# Editing a minibinder against a Hirschia lipocalin-like protein

The target was a lipocalin-like domain-containing protein from Hirschia.

Target sequence: MTAKSSFLKSKILLSTIAFSTIATIFPTAAQAEDAREHVSTNIAGAWVFETGSYNQGRCNLTGRMTIMATPQPNAYTCEFTTYERCPGQYGEVEQTCSLLIDGDEAAFVSQIENIVKQTPQPYGYAPDDWRLTIKSNDEMVGTLESASRAYVLFKRDSAPIS

Starting binder sequence: MKIKEKKEIYKESYPGGPQLIYKDIDNGRLIVRVAKLGNKTFFALNIKTPDGKRILEIITFKDLKEEKIEEILEEIFEEALEKFLK

Co-folded model of the target and the binder:
């Protein structure tokens, strides 16, 4: 059984073409699974989020995220800003992310793009990953997965009434 | 002007698995993250090319064996470096 480095290389070659609408490049095995899977709720759009407390109950994190569809129906990209408040510290960090949905579950992996502000002095900051359950078109809940874990609630930005 | 040997390659682990990061002031940035969801493992590539273009890509494997993840991560990372970040 020669597991195919050509298969892996094909996937990478497909992956390295930005704005890839080139259907003839997509490998059949992995990408075909995405096309045939049950399409989950479309989560594209603007979201706001708030975590519960972490670091001994002293910190919390809020922010805003834009989630953008890709040609893969269960894969999205995203960008977001976090506002972290800890005792004597405050940070604003801009990040990007990629995510996959399977059923009602979503897994996000992120990377830091810009540390906009950290006061009173710079401090270490880990990328903020997320594990969410899609509860409805307007609500996702789950965990922030980073240097610490915290519960998090996501709501659509266009929906806040209170 | 130029800072020689500016490559930084390091590996970090998160609950979702390892990642490889390359940074070069003059030659861009590559980050490859790994995560699992159900029976899928996905590799998320975030590339900034030297000319400032951003490329985001997701490569998904179904039923990937745990012992293959680091090997595939390194292969994806090396191929992306070669193609986009010389």
């Amino acid at each position: 059984m020669t597991a195919k480095s050509s298969f892996l290389k094909s996937k990478i070659l497909l992956s390295t073409i930005a704005f890839s609408t080139i259907a003839t490049i997509f490998p059949t095995a992995a990408q075909a699974e995405d096309a045939r899977e049950h399409v989950s709720t479309n989560i594209a759009g603007a979201w706001v989020f708030e975590t519960g407390s972490y670091n001994q109950g002293r910190c919390n994190l809020t922010g805003r995220m834009t989630i953008m569809a890709t040609p893969q129906p269960n894969a999205y990209t995203c960008e977001f800003t976090t506002y972290e408040r800890c005792p004597g510290q405050y940070g604003e960090v801009e990040q990007t992310c990629s995510l996959l949905i399977d059923g009602d579950e979503a897994a996000f992996v992120s990377q830091i793009e810009n540390i906009v502000k950290q006061t009173p002095q710079p401090y270490g900051y880990a990328p903020d990953d997320w594990r969410l359950t899609i509860k409805s078109n307007d609500e996702m809940v789950g965990t922030l997965e980073s240097a610490s874990r915290a519960y998090v609630l996501f709501k659509r930005d266009s929906a806040p009434i209170s | 002007m130029k800072i020689k040997e500016k490559k930084e390659i390091y590996k970090e682990s998160y609950p979702g698995g390892p990642q490889l990061i390359y940074k070069d002031i003059d030659n861009g940035r590559l980050i490859v993250r790994v995560a699992k969801l159900g029976n899928k493992t996905f590799f998320a590539l975030n590339i900034k090319t030297p000319d400032g273009k951003r490329i985001l890509e997701i490569i998904t494997f179904k039923d990937l064996k745990e012992e293959k993840i680091e090997e595939i991560l390194e292969e994806i990372f090396e191929e992306a470096l070669e193609k986009f970040l010389k």

All structures and binding effects here were computed, and would need experiments to confirm them.

1. Changing lysine 40 to glycine, isoleucine 59 to proline and phenylalanine 84 to tyrosine on the binder sent predicted binding far below that of the starting design, the first incumbent. Lys40 had formed a salt bridge with target Glu37 and rested on target Leu100, while the other two had no stable contacts. The variant could not be placed reliably. Glycine and proline both tend to destabilize strands, so the binder's sheet may have suffered.

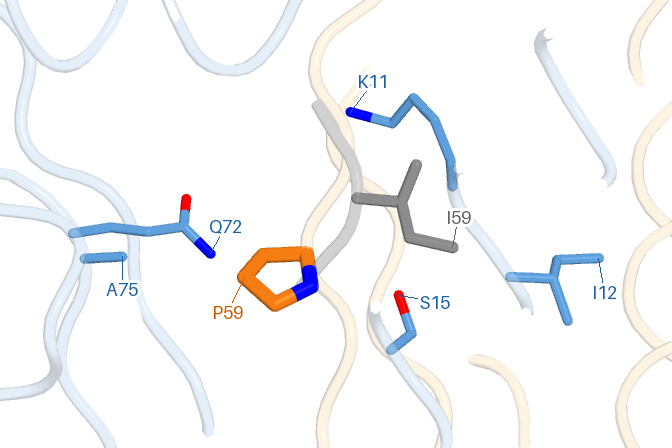
Isoleucine 59 to proline, overlaid on the earlier pose, with the old side chain gray, the new one orange and target residues, including Ile12 and Gln72, blue. In every panel, a dashed line is a polar contact in that particular model; a bond that most other predictions lack is treated as absent in the text.

2. The variant with isoleucine 55, glutamate 57 and isoleucine 59 all changed to leucine was predicted to be detrimental. None of the three had engaged the target steadily, and afterwards only Leu57 grazed target Thr16. The binder shifted and its Lys48 lost a salt bridge to target Glu113, a plausible cost with little gained in return.

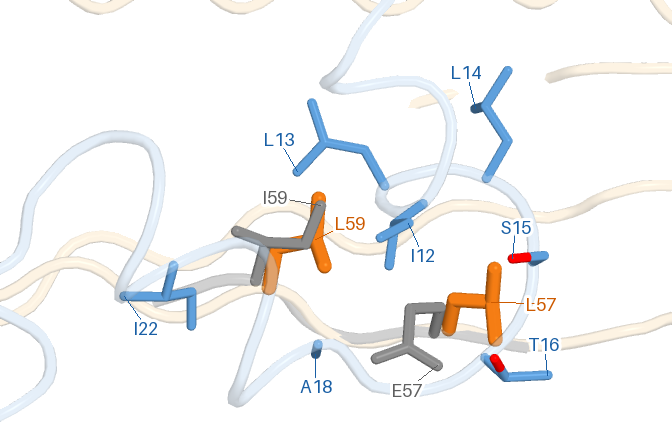
Isoleucine 59 to leucine and glutamate 57 to leucine, with target Ile12, Thr16 and Ile22.

3. With alanine 35 to valine, leucine 37 to methionine and glutamate 79 to arginine, the binder was expected to bind much less strongly. Val35 settled against target Val109, and Met37 kept leucine's target partners: Leu100, Ile101, Asp102, Glu105, Ala106 and Ala107. In the shifted pose, position 79 left target Lys9 for Ile25 and Phe26. These contacts did not explain so large a drop.

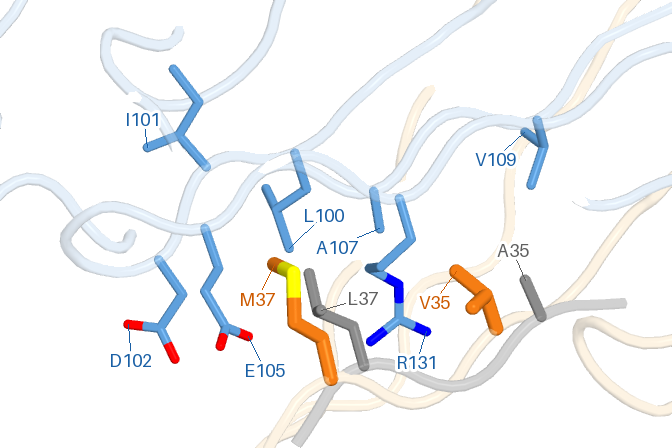
Leucine 37 to methionine and alanine 35 to valine, with target Leu100, Ala107 and Val109.

4. The computed effect of arginine 33 to glutamate, glutamate 57 to valine and threonine 60 to valine was strongly unfavorable. Glu33 kept arginine's hydrogen bond to the target's Ser110 backbone, but the salt bridge with target Asp129 became a meeting of two negative charges, the likeliest source of harm. Binder Arg29 also lost its bridge to target Glu113. Val57 reached target Ile25, and Val60 made only glancing contacts.

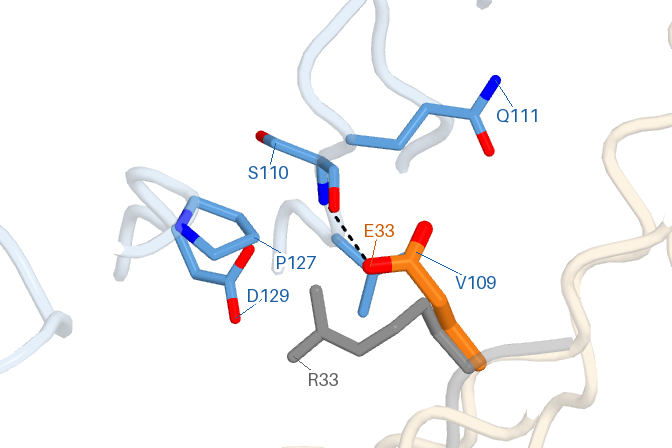
Arginine 33 to glutamate, with target Val109, Ser110 and Asp129.

5. Leucine 37 to histidine, lysine 40 to proline and isoleucine 76 to methionine took predicted binding sharply down from the incumbent. Leu37 had covered the target patch around Leu100 and Ala107, Lys40 had bordered it, and Ile76 had touched target Ile12. No credible complex emerged. A polar ring on that patch or a proline in the binder's third strand could each have been responsible.

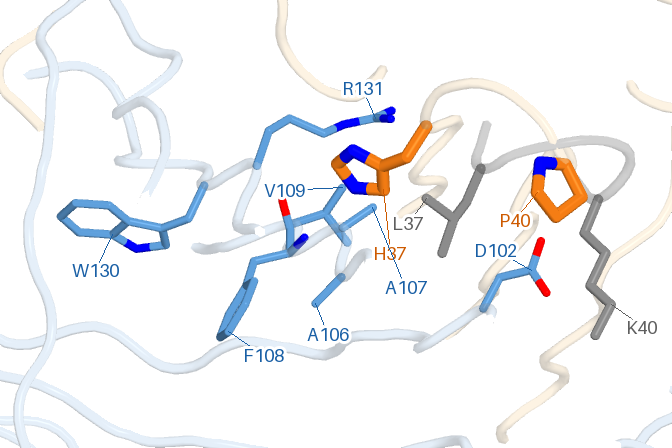
Leucine 37 to histidine and lysine 40 to proline, overlaid on the earlier pose, with target Asp102, Ala107 and Arg131.

6. For isoleucine 3 to leucine, tyrosine 14 to leucine and alanine 35 to tyrosine, the computed verdict was severely detrimental. The binder docked differently. Leu3 found target Gly124 to Ala126, position 14 moved from target Pro127 to Arg149, and Tyr35 lay on target Val109 and hydrogen-bonded to Asp129. Perhaps the ring could not fit where alanine had sat, and the new contacts merely reflected a poorer arrangement.

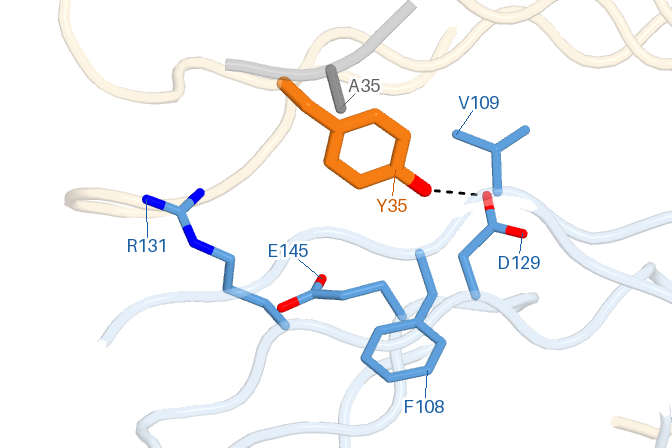
Alanine 35 to tyrosine, with target Val109, Asp129 and Arg131.

7. The variant carrying aspartate 51 to glutamate, arginine 54 to glutamate and leucine 56 to phenylalanine was predicted to bind more strongly, and became the incumbent. Leu56 had touched target Thr77, whereas Phe56, in a shifted pose, spanned Thr77 and Thr96. A flat ring suits the exposed face of a sheet, which may explain the gain. Position 51 stayed out of contact, and Glu54 traded a salt bridge with target Glu113 for a like-charge approach, so it may simply have been carried along.

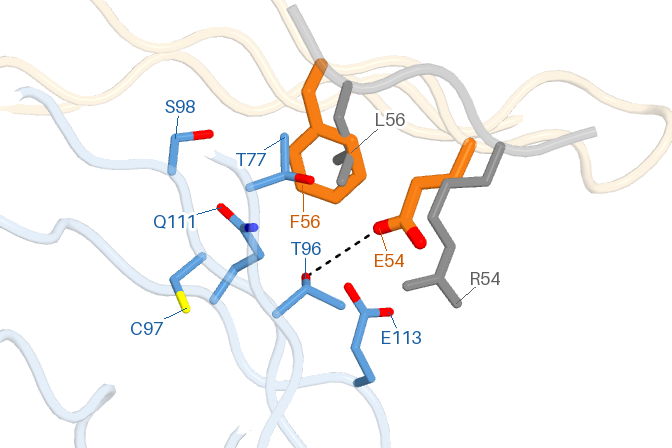
Leucine 56 to phenylalanine and arginine 54 to glutamate, with target Thr77, Thr96 and Glu113.

8. Lysine 36 to threonine, phenylalanine 42 to leucine and threonine 60 to leucine were together highly unfavorable for modelled binding. No dependable pose remained. Lys36 had bonded to target Arg131 through its backbone, which threonine could also do, and Thr60 had only brushed the target. Phe42 had lain against target Leu100 and Ala107, making its lost ring a reasonable, though unisolated, suspect.

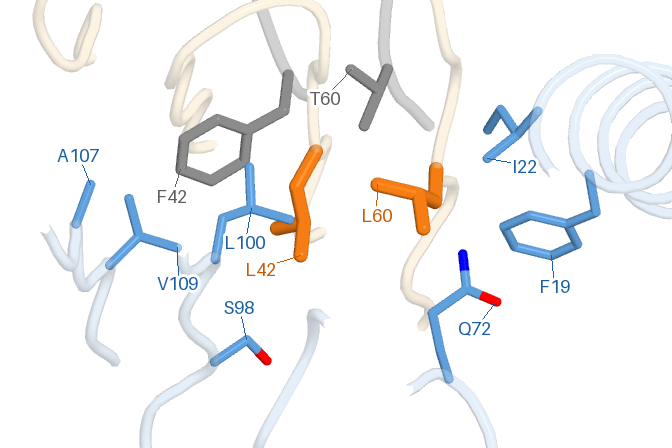
Phenylalanine 42 to leucine and threonine 60 to leucine, with target Gln72, Leu100 and Ala107.

9. After leucine 37 to tryptophan, isoleucine 58 to alanine and lysine 83 to methionine, predicted binding fell far below the incumbent's. Ile58 had leaned on target Ser98, and Lys83 on target Ser6 and Phe7. The variant's placement was too uncertain to read, but tryptophan may have overfilled Leu37's site while alanine removed useful packing.

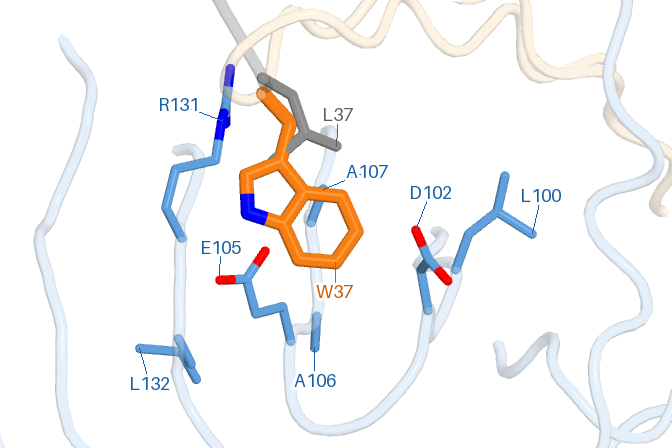
Leucine 37 to tryptophan, with target Leu100, Asp102, Glu105 and Ala107.

10. Proline 15 to lysine, glutamate 57 to valine and threonine 60 to valine were computed to be beneficial, and all passed into the new incumbent. The pose shifted, and Val60 packed against target Leu100, which threonine had only skimmed. Position 15 let go of target Ser146, and position 57 lost a faint contact with target Ser20. Valine is threonine's nonpolar look-alike and favors strands, so both packing and sheet stability may have improved. The same valines had appeared in trial 4, on another background, which strengthened the case against Glu33 there.

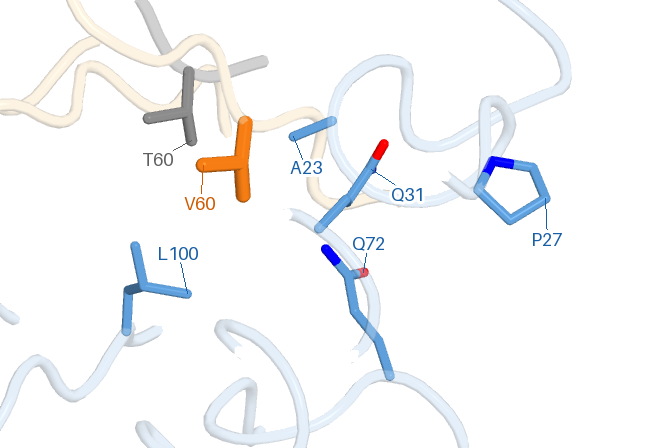
Threonine 60 to valine, with target Gln72 and Leu100.

11. With asparagine 46 to serine, lysine 53 to isoleucine and isoleucine 55 to asparagine, the binder was expected to bind less strongly. Ile53 gained contact with target Glu113 and Asn55 hydrogen-bonded to target Thr96, but the shorter Ser46 scarcely reached target Gln111. As the binder moved, its Arg29 and Lys48 both lost their salt bridges to Glu113. That apparently outweighed the new contacts and the relief of binder Glu54's repulsion.

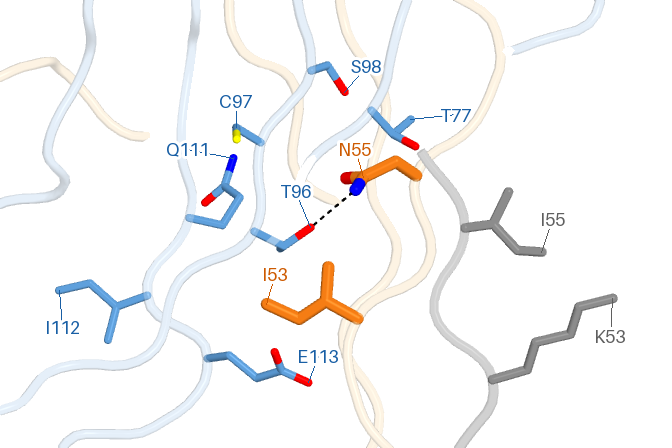
Lysine 53 to isoleucine and isoleucine 55 to asparagine, the old binder overlaid on the new pose, with target Thr96 and Glu113.

12. The predicted effect of isoleucine 55 to asparagine, isoleucine 59 to proline and isoleucine 72 to leucine was very unfavorable. Asn55 met target Thr77, Pro59 grazed target Gln72, and position 72 remained unengaged. Elsewhere, binder Lys48 parted from target Glu113 and binder Phe56 from target Thr96. Proline lacks the amide hydrogen used in strand pairing, and may have distorted the strand carrying Phe56.

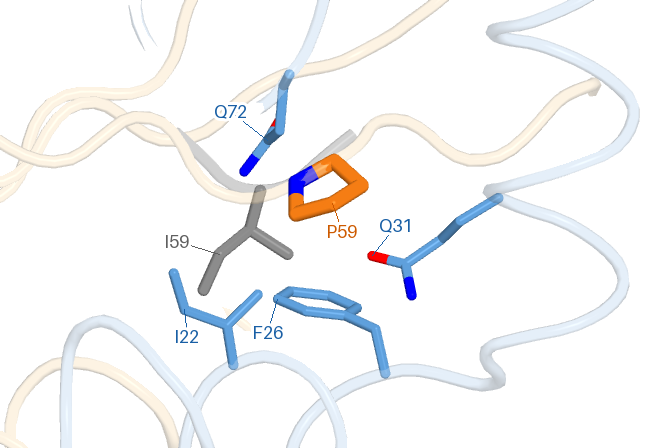
Isoleucine 59 to proline, the old binder overlaid on the new pose, with target Ile22 and Gln72.

13. Tyrosine 14 to phenylalanine, threonine 41 to alanine and isoleucine 59 to proline brought modelled binding steeply down. Tyr14 had rested on target Ser146 and Ala147, Thr41 had no regular partner, and Ile59 had just reached target Ile22. The variant found no convincing pose. Since phenylalanine preserves the ring at 14, damage to the binder's sheet seemed the better explanation.

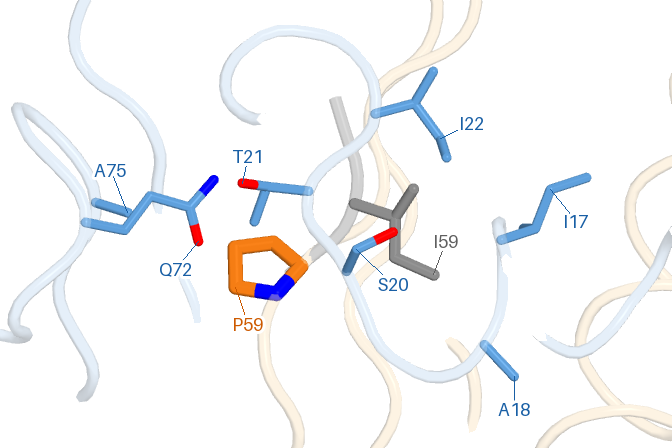
Isoleucine 59 to proline, overlaid on the earlier pose, with target Thr21, Ile22 and Gln72.

14. The variant with isoleucine 3 to lysine, tyrosine 14 to phenylalanine and phenylalanine 56 to threonine made little difference in the prediction, and the incumbent stayed. Position 3 lost its backbone hydrogen bond to target Gly124 and its packing along Gly124 to Ala126. Phe14 left target Ser146 and Ala147, and Thr56 kept target Thr77 but not Thr96. The contacts did not explain this tolerance, which cautioned against treating Phe56 as essential.

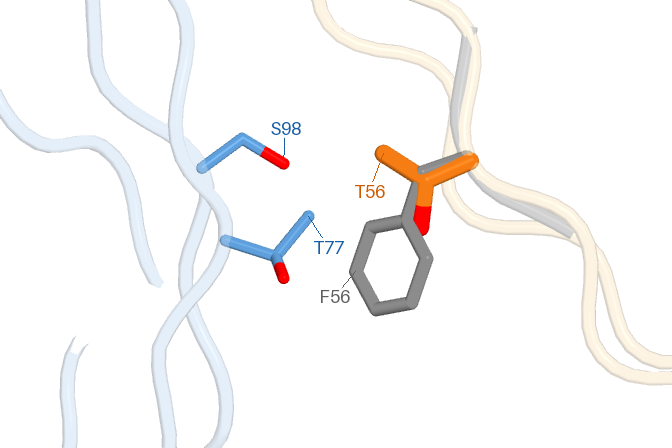
Phenylalanine 56 to threonine, the old binder overlaid on the new pose, with target Thr77 and Ser98.

15. A binder with methionine 1 to alanine, glutamate 79 to valine and lysine 83 to isoleucine was predicted to bind far more weakly. Met1 had nestled among target Tyr54, Leu144 and Ser146 to Ser148, whereas the other two had little or no contact. No reliable complex was obtained. Alanine could hardly fill methionine's place, although two β-branched residues might also have unsettled the binder's second helix.

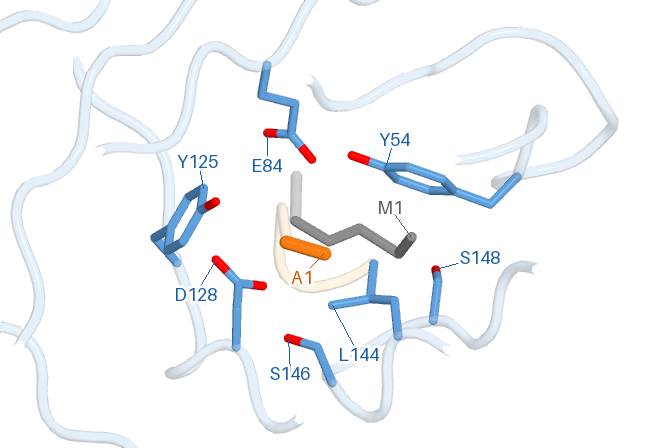
Methionine 1 to alanine, with target Tyr54, Leu144 and Ser146.

16. Lysine 40 to tyrosine, phenylalanine 56 to isoleucine and isoleucine 59 to proline had an unfavorable effect on computed binding. Tyr40 touched target Leu100 and Asp102 but could not keep lysine's salt bridge to the latter. Ile56 held only target Thr77, and Pro59 had no lasting contact. A similar loss at 56 had been tolerated in trial 14, so the missing charge or the proline seemed more likely to blame.

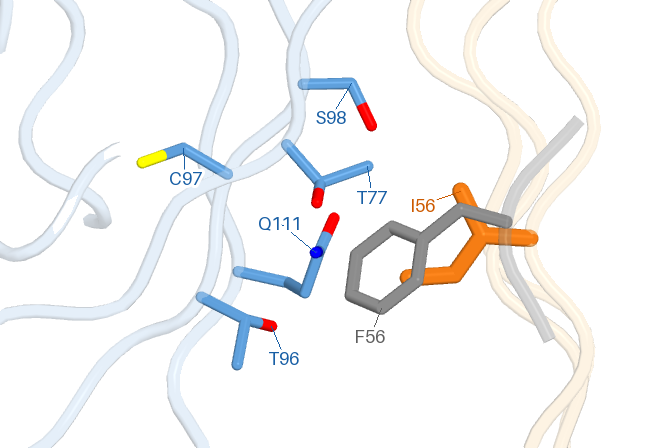
Phenylalanine 56 to isoleucine, with target Thr77 and Thr96.

17. Isoleucine 3 to glutamate, leucine 37 to lysine and glutamate 75 to lysine left predicted binding far below the incumbent's. The variant had no trustworthy pose. Ile3's contacts had already appeared dispensable, and Glu75 had merely brushed target Phe7. Suspicion therefore fell on Lys37, whose charge would suit target Leu100, Ile101 and Ala107 poorly, despite the acidic residues nearby.

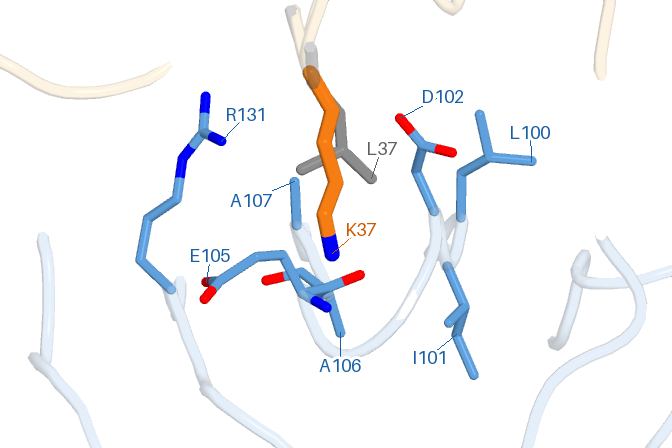
Leucine 37 to lysine, overlaid on the earlier pose, with target Leu100, Ile101, Asp102 and Ala107.

18. Isoleucine 3 to histidine, glutamate 71 to lysine and glutamate 78 to tyrosine were computed to be inconsequential, and were not kept. His3 gave up the contacts with target Gly124 to Ala126, while positions 71 and 78 stayed off the interface. In the shifted pose, binder Phe56 picked up target Lys11 and binder Phe61 met target Gln31, possibly compensating.

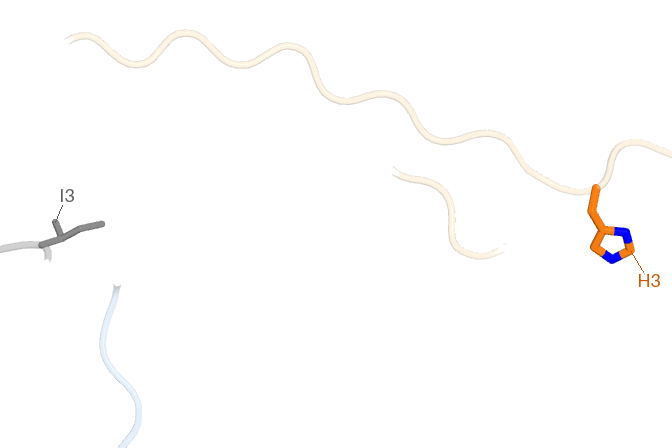
Isoleucine 3 to histidine, the old binder overlaid on the new pose, with no target residue near enough to draw.

The best design overall came from trial 10, and had a confidently modelled interface and better predicted binding than the start. It carried Glu51, Glu54 and Phe56 from trial 7, plus Lys15, Val57 and Val60.

Final binder sequence: MKIKEKKEIYKESYKGGPQLIYKDIDNGRLIVRVAKLGNKTFFALNIKTPEGKEIFVIIVFKDLKEEKIEEILEEIFEEALEKFLK

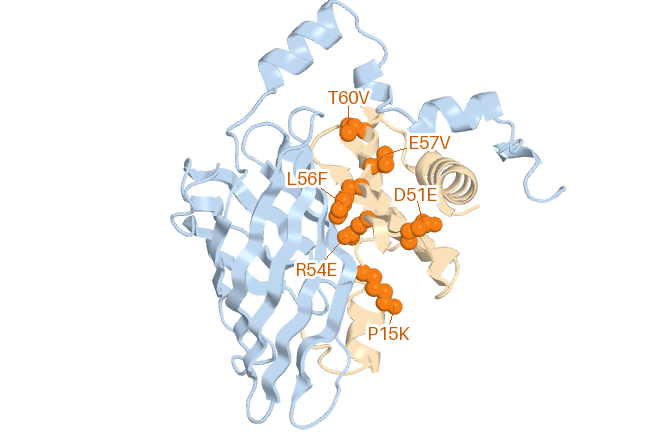
The final complex, with the target pale blue, the binder pale orange and side chains that differ from the start as orange spheres.

The predictions favored a binder sheet laying nonpolar side chains on the target's strands: Leu37 and Phe42 over target Leu100 and Ala107, Val60 against Leu100, Ile58 on Ser98, and Phe56, less strictly, across Thr77 and Thr96. Every variant replacing Leu37 fared much worse. At the binder's N-terminus, a long nonpolar Met1 appeared useful, while Ile3 and Tyr14 could be exchanged.

Around that core, the predictions favored positive binder residues facing target acids: Arg33 with Asp129, Arg29 and Lys48 with Glu113, and Lys40 with Asp102. They disfavored an acid at binder position 33, extra bulk at 35, glycine or proline at 40, proline at 59, and shifts that broke the Arg29 or Lys48 bridges. Because edits always came in groups, each of these preferences remained an inference.